The target is a protein from Gammaproteobacteria that contains a lysozyme inhibitor LprI-like N-terminal domain. Its site combines helical surface, largely hydrophobic, with loops that carry charged and polar side chains.

Target sequence: MKKYWLIIFVCLSFPSFAAKKVLDCDNPRNTLEINDCASLTLTSAQEELSKYLAASVEHNKKDPELVKAIEKAQKDWEVYMKAQCNAVYTQWREGTIRNVMALDCKTQLTKERTHDVWMHFLTYMDSTPPVLPEPSTYFKK

The starting design, a 91-residue minibinder: MSREERFLDFLRRLIASFANSGNYGFKLRLRVRRKDGKPRYYIEIVNEDGEPLLDFRFRSERSAIRAIRRILRMAREFGLPVEVEFEDEEE

Here is the predicted structure of the unmutated complex.
């Protein structure tokens, strides 16, 4: 009297290793990869802004009126940035380059905003070192 | 910086990256498409394997040829080979 358990070997056929091609932003191979690389650059700039903004709020936390003003300014800036870069996207609508031009617009404005946040809220009126290093700007000069 | 300068700056950065990556070059296609009898001029950038990278439209043949010359100059500066093709599509 032997019980055979049918071990159903579930062959998880992944229908393809449509092999996730490693993204190489020094050599993008198609329009999708060009856009993905531009998106990564924007994400990096947004992470830097988030870091500097959080530091500005923390540094000024004992002044809740200032913190409220910092947060309000950031909210209104986001509305502006989105509208401006949507206009750039519209300007370039007749080519696949439109995505890169809009993402580049957002990256420029985000890097400029990070520097503004640093200048106003993370520096001192004397030679005291800033709370965070001076962030790089889009044009570097 | 003008809109033309931003456009060329992006292309310059892309070309520089290709040159540093050991890229074999790319193709530029000047495509003419007619809509209601009016020609529309497009430049398509295509990699060495024939995959599309980017395209963009120009209002005139003159402005498209000017852009091709500038892209060729940038590619030459970085030592990146570029092939130019002309396609006239009547649709």
């Amino acid at each position: 009297m032997k019980k055979y358990w049918l071990i159903i070997f579930v062959c998880l056929s992944f229908p393809s290793f449509a092999a996730k091609k490693v993204l190489d932003c020094d050599n993008p191979r198609n329009t999708l990869e060009i856009n993905d690389c531009a998106s990564l650059t924007l994400t990096s700039a947004q992470e830097e802004l988030s870091k500097y903004l959080a530091a500005s709020v923390e540094h000024n936390k004992k002044d809740p009126e200032l913190v409220k003003a910092i947060e309000k300014a950031q909210k209104d800036w986001e509305v502006y940035m989105k509208a401006q870069c949507n206009a750039v996207y519209t300007q370039w609508r007749e080519g696949t380059i439109r995505n890169v031009m809009a993402l580049d617009c957002k990256t420029q404005l985000t890097k400029e905003r990070t520097h503004d946040v640093w200048m106003h809220f993370l520096t001192y009126m004397d030679s005291t070192p800033p709370v965070l290093p001076e962030p790089s700007t889009y044009f570097k000069k | 910086m003008s809109r033309e300068e931003r456009f060329l700056d992006f292309l310059r950065r892309l070309i520089a990256s290709f040159a540093n990556s050991g890229n074999y070059g790319f193709k530029l296609r000047l495509r003419v498409r007619r809509k209601d009898g009016k020609p529309r001029y497009y430049i398509e950038i295509v990699n060495e394997d024939g995959e599309p990278l980017l395209d963009f439209r120009f209002r005139s043949e003159r402005s498209a040829i000017r852009a091709i010359r500038r892209i060729l100059r940038m590619a030459r500066e970085f030592g990146l080979p570029v092939e130019v093709e002309f396609e006239d599509e009547e649709e």

All complexes described here are computer models, and every binding outcome is a prediction drawn from them, with nothing measured.

The binder's first helix runs past target W92, I97, V100 and D104 to the loop around target D26. Its third strand forms backbone hydrogen bonds with target T31, T96 and I97, and the loop before that strand meets target R29. Each candidate is compared with the parent sequence, the best design up to that point.

The first candidate changes E to H at position 48 and E to K at position 51, and predicted binding is about the same. In this binder loop, H48 gives up the salt bridge to target R29, while K51 settles against target N30. Binder D49 still pairs with R29, which may make the loss tolerable. The parent sequence stays.

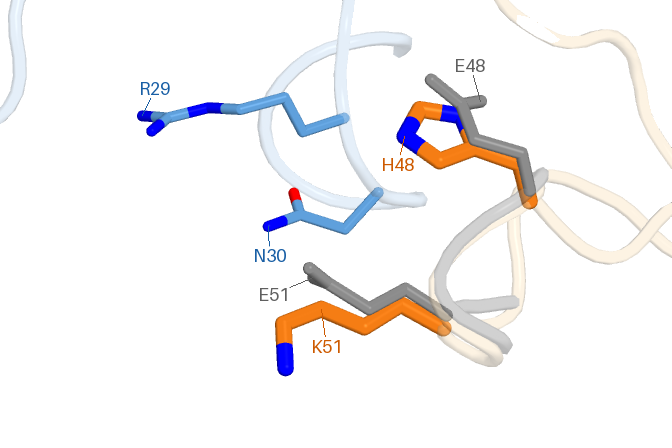
E to K at position 51 and E to H at position 48 near target R29 and N30, with old side chains gray, new ones orange and target residues blue. Only one of the repeated predictions is pictured each time, with dashes for its possible hydrogen bonds; some don't hold up in repeat predictions, and the text doesn't count them.

Three substitutions on the first helix come next: R to Y at position 3, R to F at position 6 and R to I at position 13. By the model, this candidate is far less likely to bind. It cannot be placed reliably on the target. Binder R6 and R13 both form salt bridges with target D104 in the parent sequence, so removing their charges is a plausible cause.

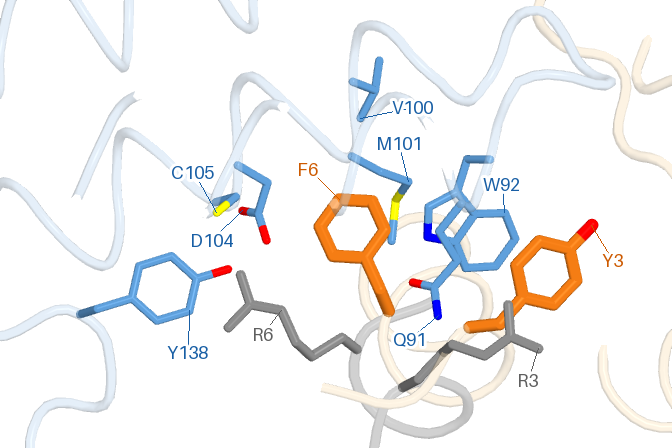
R to F at position 6 and R to Y at position 3, laid onto the earlier pose beside target Q91, W92 and D104.

With R to K at position 3 and F to N at position 10, the design is predicted to bind worse. Binder K3 loses the arginine's packing against target Q91 and W92. N10 trades a hydrophobic contact with target V100 for hydrogen bonds to target D104 and the M101 backbone. The pose shifts and binder R6 loses its bonds to target D104 and Q108, which the new polar contacts apparently fail to offset.

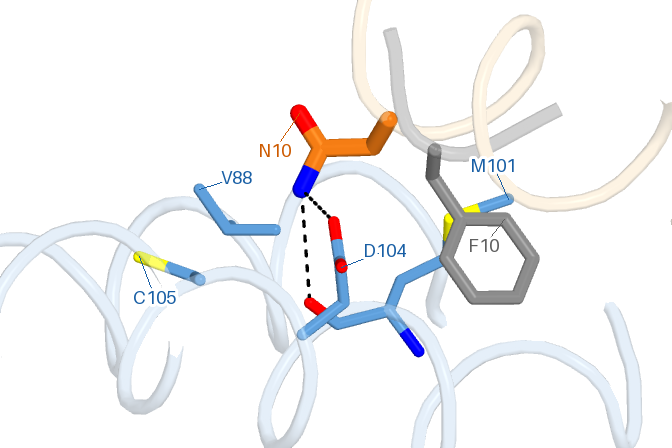
F to N at position 10 near target M101 and D104, with the old binder laid onto the new pose.

Combining R to Y at position 6, L to I at position 54 and R to H at position 57 is predicted to weaken binding greatly. Binder Y6 keeps a hydrogen bond to target Q108 but has no charge to offer D104. On the strand, H57 holds target E94 by a hydrogen bond in place of a salt bridge, and I54 retains target I97 but loses I34.

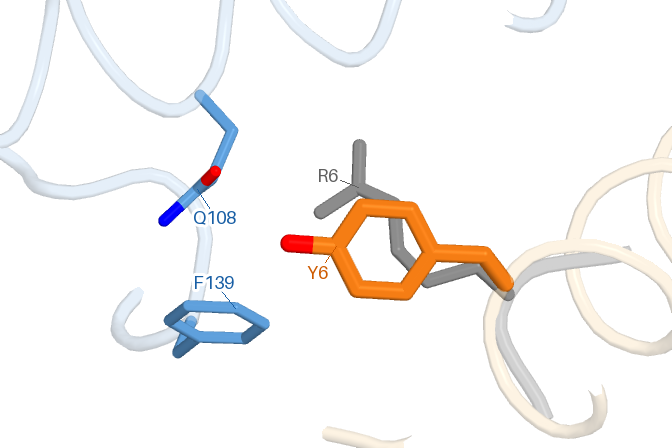
R to Y at position 6 beside target Q108 and F139, with the old binder laid onto the new pose.

Another candidate pairs R to Y at position 6 with R to Y at position 57, and it too is predicted to bind much worse. Binder Y6 hydrogen-bonds to target D104 and Q108, while Y57 only rests against target E94. Although binder K35 picks up E94, the helix loses contacts with target D26 and N27. Neutral aromatic rings seem poor replacements for arginines facing carboxylates.

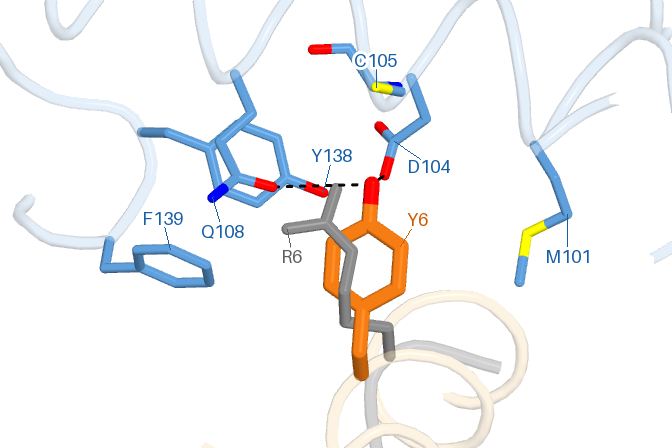
R to Y at position 6 among target D104, Q108, Y138 and F139.

Changing F to M at position 10, L to M at position 14 and L to V at position 54 makes binding far less likely, by the model. No dependable pose emerges. The original side chains touch target V100, P28, and I34 and I97, respectively. All the replacements are hydrophobic, so shape may matter here as well as character.

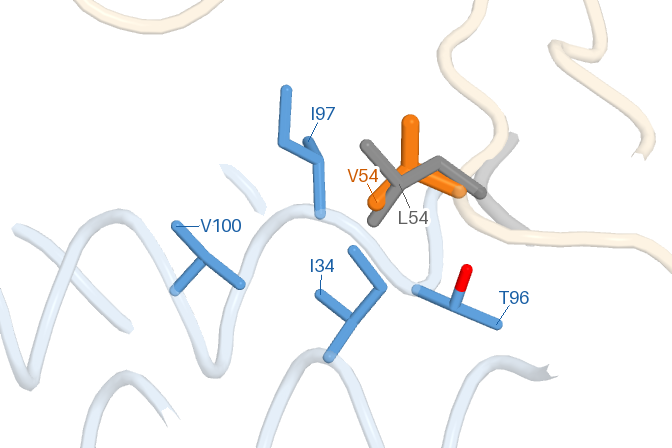
L to V at position 54 near target I34, I97 and V100.

Binding is predicted to weaken with M to I at position 1, E to V at position 48 and R to E at position 57. Binder I1 keeps the contact with target F139, but V48 no longer engages target R29. E57 puts a negative charge beside target E94, turning an attraction into a likely repulsion. The salt bridge from binder R13 to target D104 also disappears.

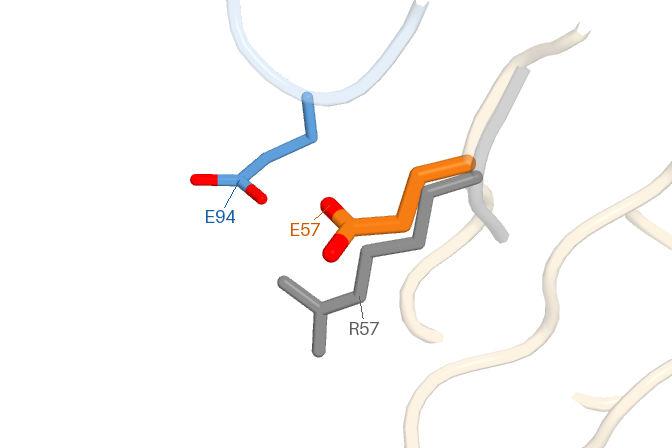
R to E at position 57 next to target E94.

A candidate with D to N at position 49 and L to I at position 53 is predicted to bind far worse. Both substitutions let go of target R29: neutral N49 loses the salt bridge, and I53, branched closer to the backbone, touches target N30 and I34 but no longer R29. The backbone hydrogen bond between binder P52 and target T31 goes too.

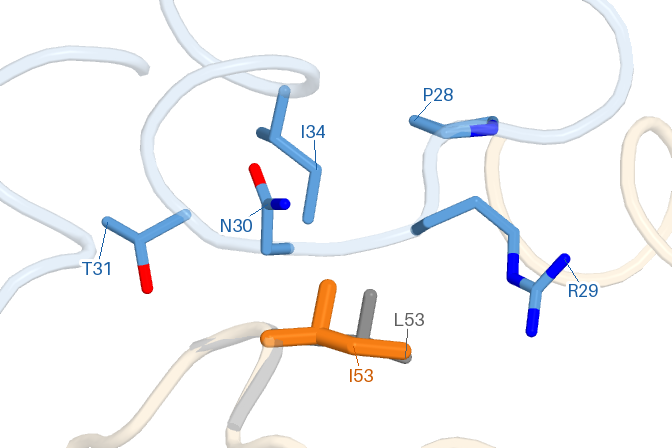
L to I at position 53 beside target R29, N30, T31 and I34.

Substituting S to N at position 17 and L to Y at position 54 leaves the design much less likely to bind, by the model. Its placement is too uncertain to read contacts from. In the parent sequence S17 touches target D26 and L54 sits against target I34 and I97, where a long ring with a polar tip may fit badly.

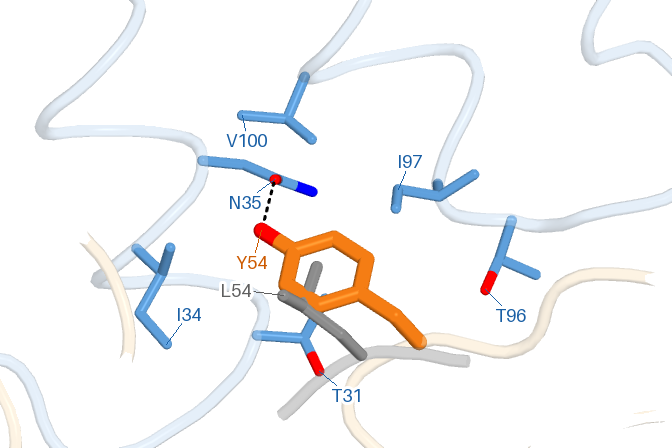
L to Y at position 54 near target I34, T96 and I97.

Together, F to V at position 10, S to R at position 17 and E to V at position 51 are predicted to strengthen binding. The compact V10 lies against target M101 and D104 instead of V100, and binder R6 gains a hydrogen bond to target Y138. R17 packs against target D26, bringing positive charge near an acid, though without a salt bridge. V51 contacts target N30. No substitution can be credited alone, and all three enter the new parent sequence.

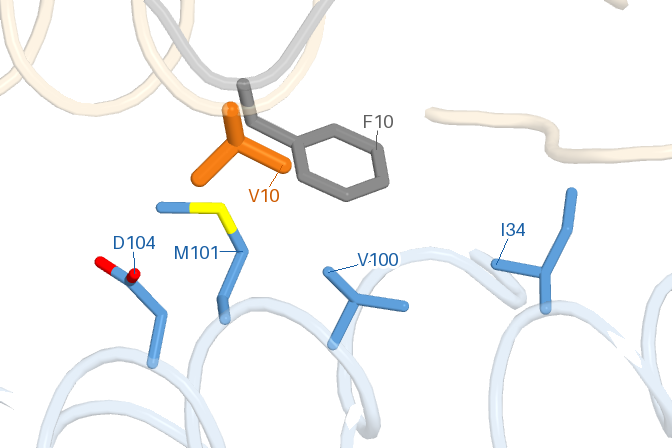
F to V at position 10 near target V100, M101 and D104.

The next candidate carries F to L at position 7 and N to R at position 20, and is predicted to bind better. Binder N20 has no lasting contact, whereas the longer, positive R20 forms a salt bridge with target D26. L7 keeps target W92 and releases I97, and binder F56 now also touches W92. Either the new charge pair or the repacking could account for the gain. This becomes the parent sequence.

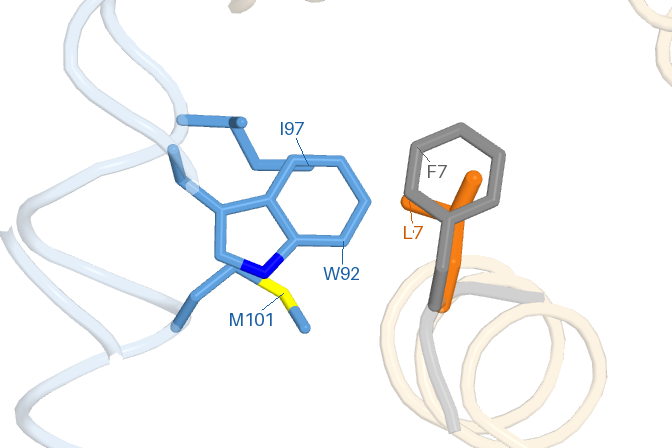
F to L at position 7 beside target W92, I97 and M101.

Predicted binding holds roughly level with R to K at position 40, P to E at position 52 and D to S at position 55. Binder K40 preserves the salt bridge to target E94, and E52 adds a hydrogen bond to target T96. S55 maintains the backbone pairing with target T96 and I97. The interface seems essentially conserved, and the parent sequence is kept.

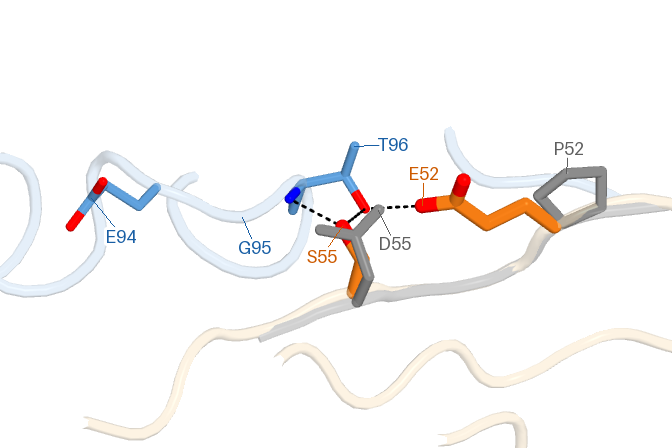
D to S at position 55 and P to E at position 52 near target E94, G95 and T96.

The set of L to V at position 11, R to M at position 17 and D to E at position 55 is predicted to weaken binding sharply. Binder V11 loses a marginal contact with target I97, and uncharged M17 moves from target D26 to P28. E55 keeps the backbone pairing but loses aspartate's side-chain contacts with target T96, perhaps because it is too long.

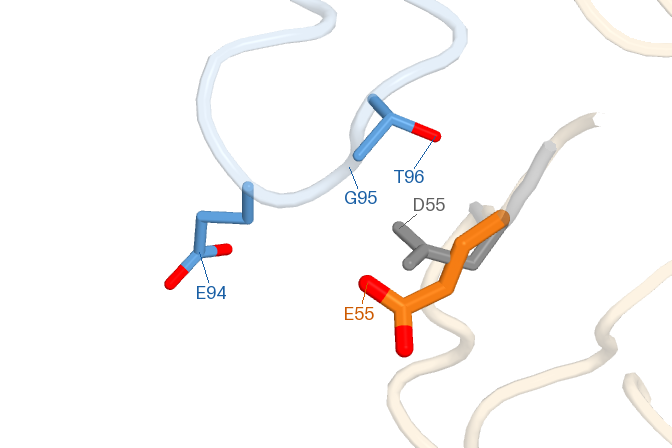
D to E at position 55 near target E94, G95 and T96.

With L to I at position 14, N to Y at position 23 and L to K at position 53, binding becomes far less likely, by the model. The complex has no trustworthy arrangement. In the parent sequence L14 only grazes the target, N23 hydrogen-bonds to target N27, and L53 packs against target R29, N30 and I34. A lysine there would plausibly disturb that packing and repel R29.

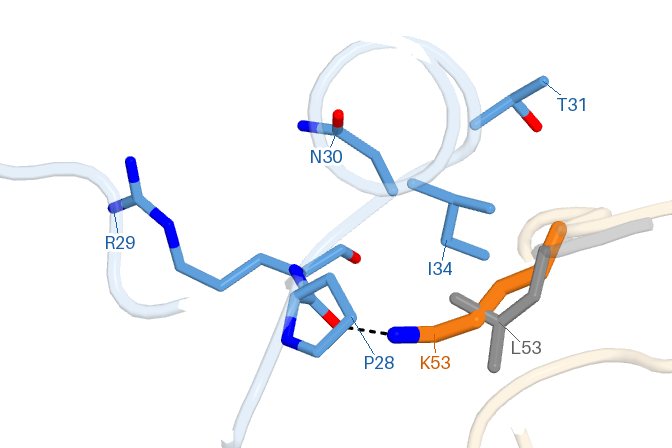
L to K at position 53 beside target R29, N30 and I34.

S to G at position 21, together with D to S at position 55, is predicted to bind worse. Lacking a hydroxyl, binder G21 loses the hydrogen bond to the target D26 backbone, and binder R17 and F18 slip off target D26 and N27. Since S55 keeps its backbone pairing and is tolerated in an earlier candidate, the glycine is the likelier cause.

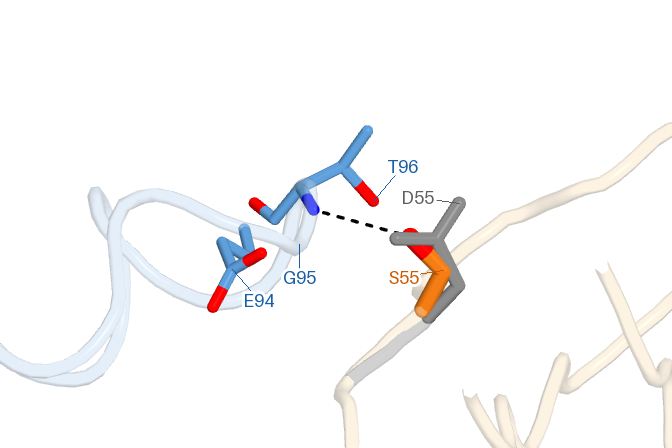
D to S at position 55 near target E94, G95 and T96.

Pairing F to M at position 18 with D to S at position 55 is predicted to weaken binding greatly. S55 again holds the backbone pairing. Binder M18, however, only brushes target D26, where the phenyl ring lies against target N27 and P28. Binder E48, D49 and L53 all lose target R29 as well, suggesting that the ring helps seat this whole target loop.

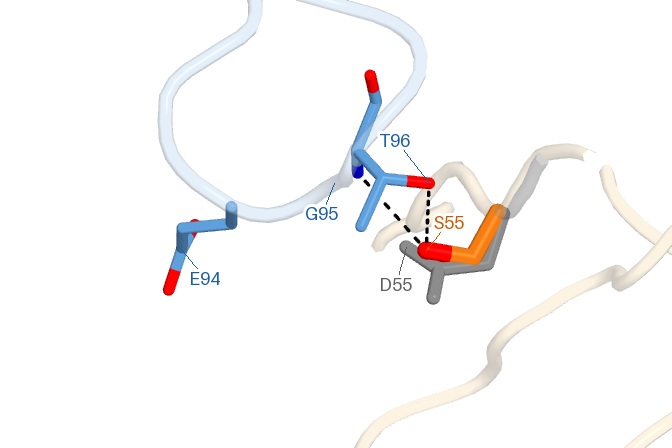
D to S at position 55, with target E94, G95 and T96 alongside.

The best design is the parent sequence carrying L7, V10, R17, R20 and V51, and it is predicted to bind better than the start, with a confidently modeled interface.

Final sequence: MSREERLLDVLRRLIARFARSGNYGFKLRLRVRRKDGKPRYYIEIVNEDGVPLLDFRFRSERSAIRAIRRILRMAREFGLPVEVEFEDEEE

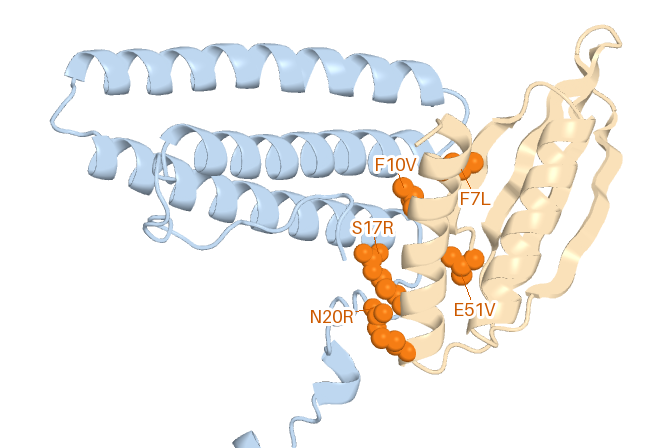
The whole final complex, with the target pale blue, the binder pale orange and side chains that differ from the start as orange spheres.

The predictions favor a binder that meets this target's acids with positive charge: R6 and R13 at target D104, R17 and R20 at D26, and R57 with R or K at position 40 at E94. Target R29 calls for an acidic partner, with binder D49 looking more important than E48. Along the strand, the models favor leucines at binder positions 53 and 54 against target I34 and its neighbors, and a short polar residue at 55, whose backbone pairs with target T96 and I97. On the helix, they favor modest hydrophobic side chains at 7 and 10, an aromatic ring at 18 over target N27 and P28, and serine at 21.

The substitutions to avoid, by these predictions, are aromatics at binder position 6, loss of positive charge at 57, reshaping of L53 or L54, and removal of the F18 ring or S21 hydroxyl. Because substitutions are always tested in groups, each single-position preference remains an inference.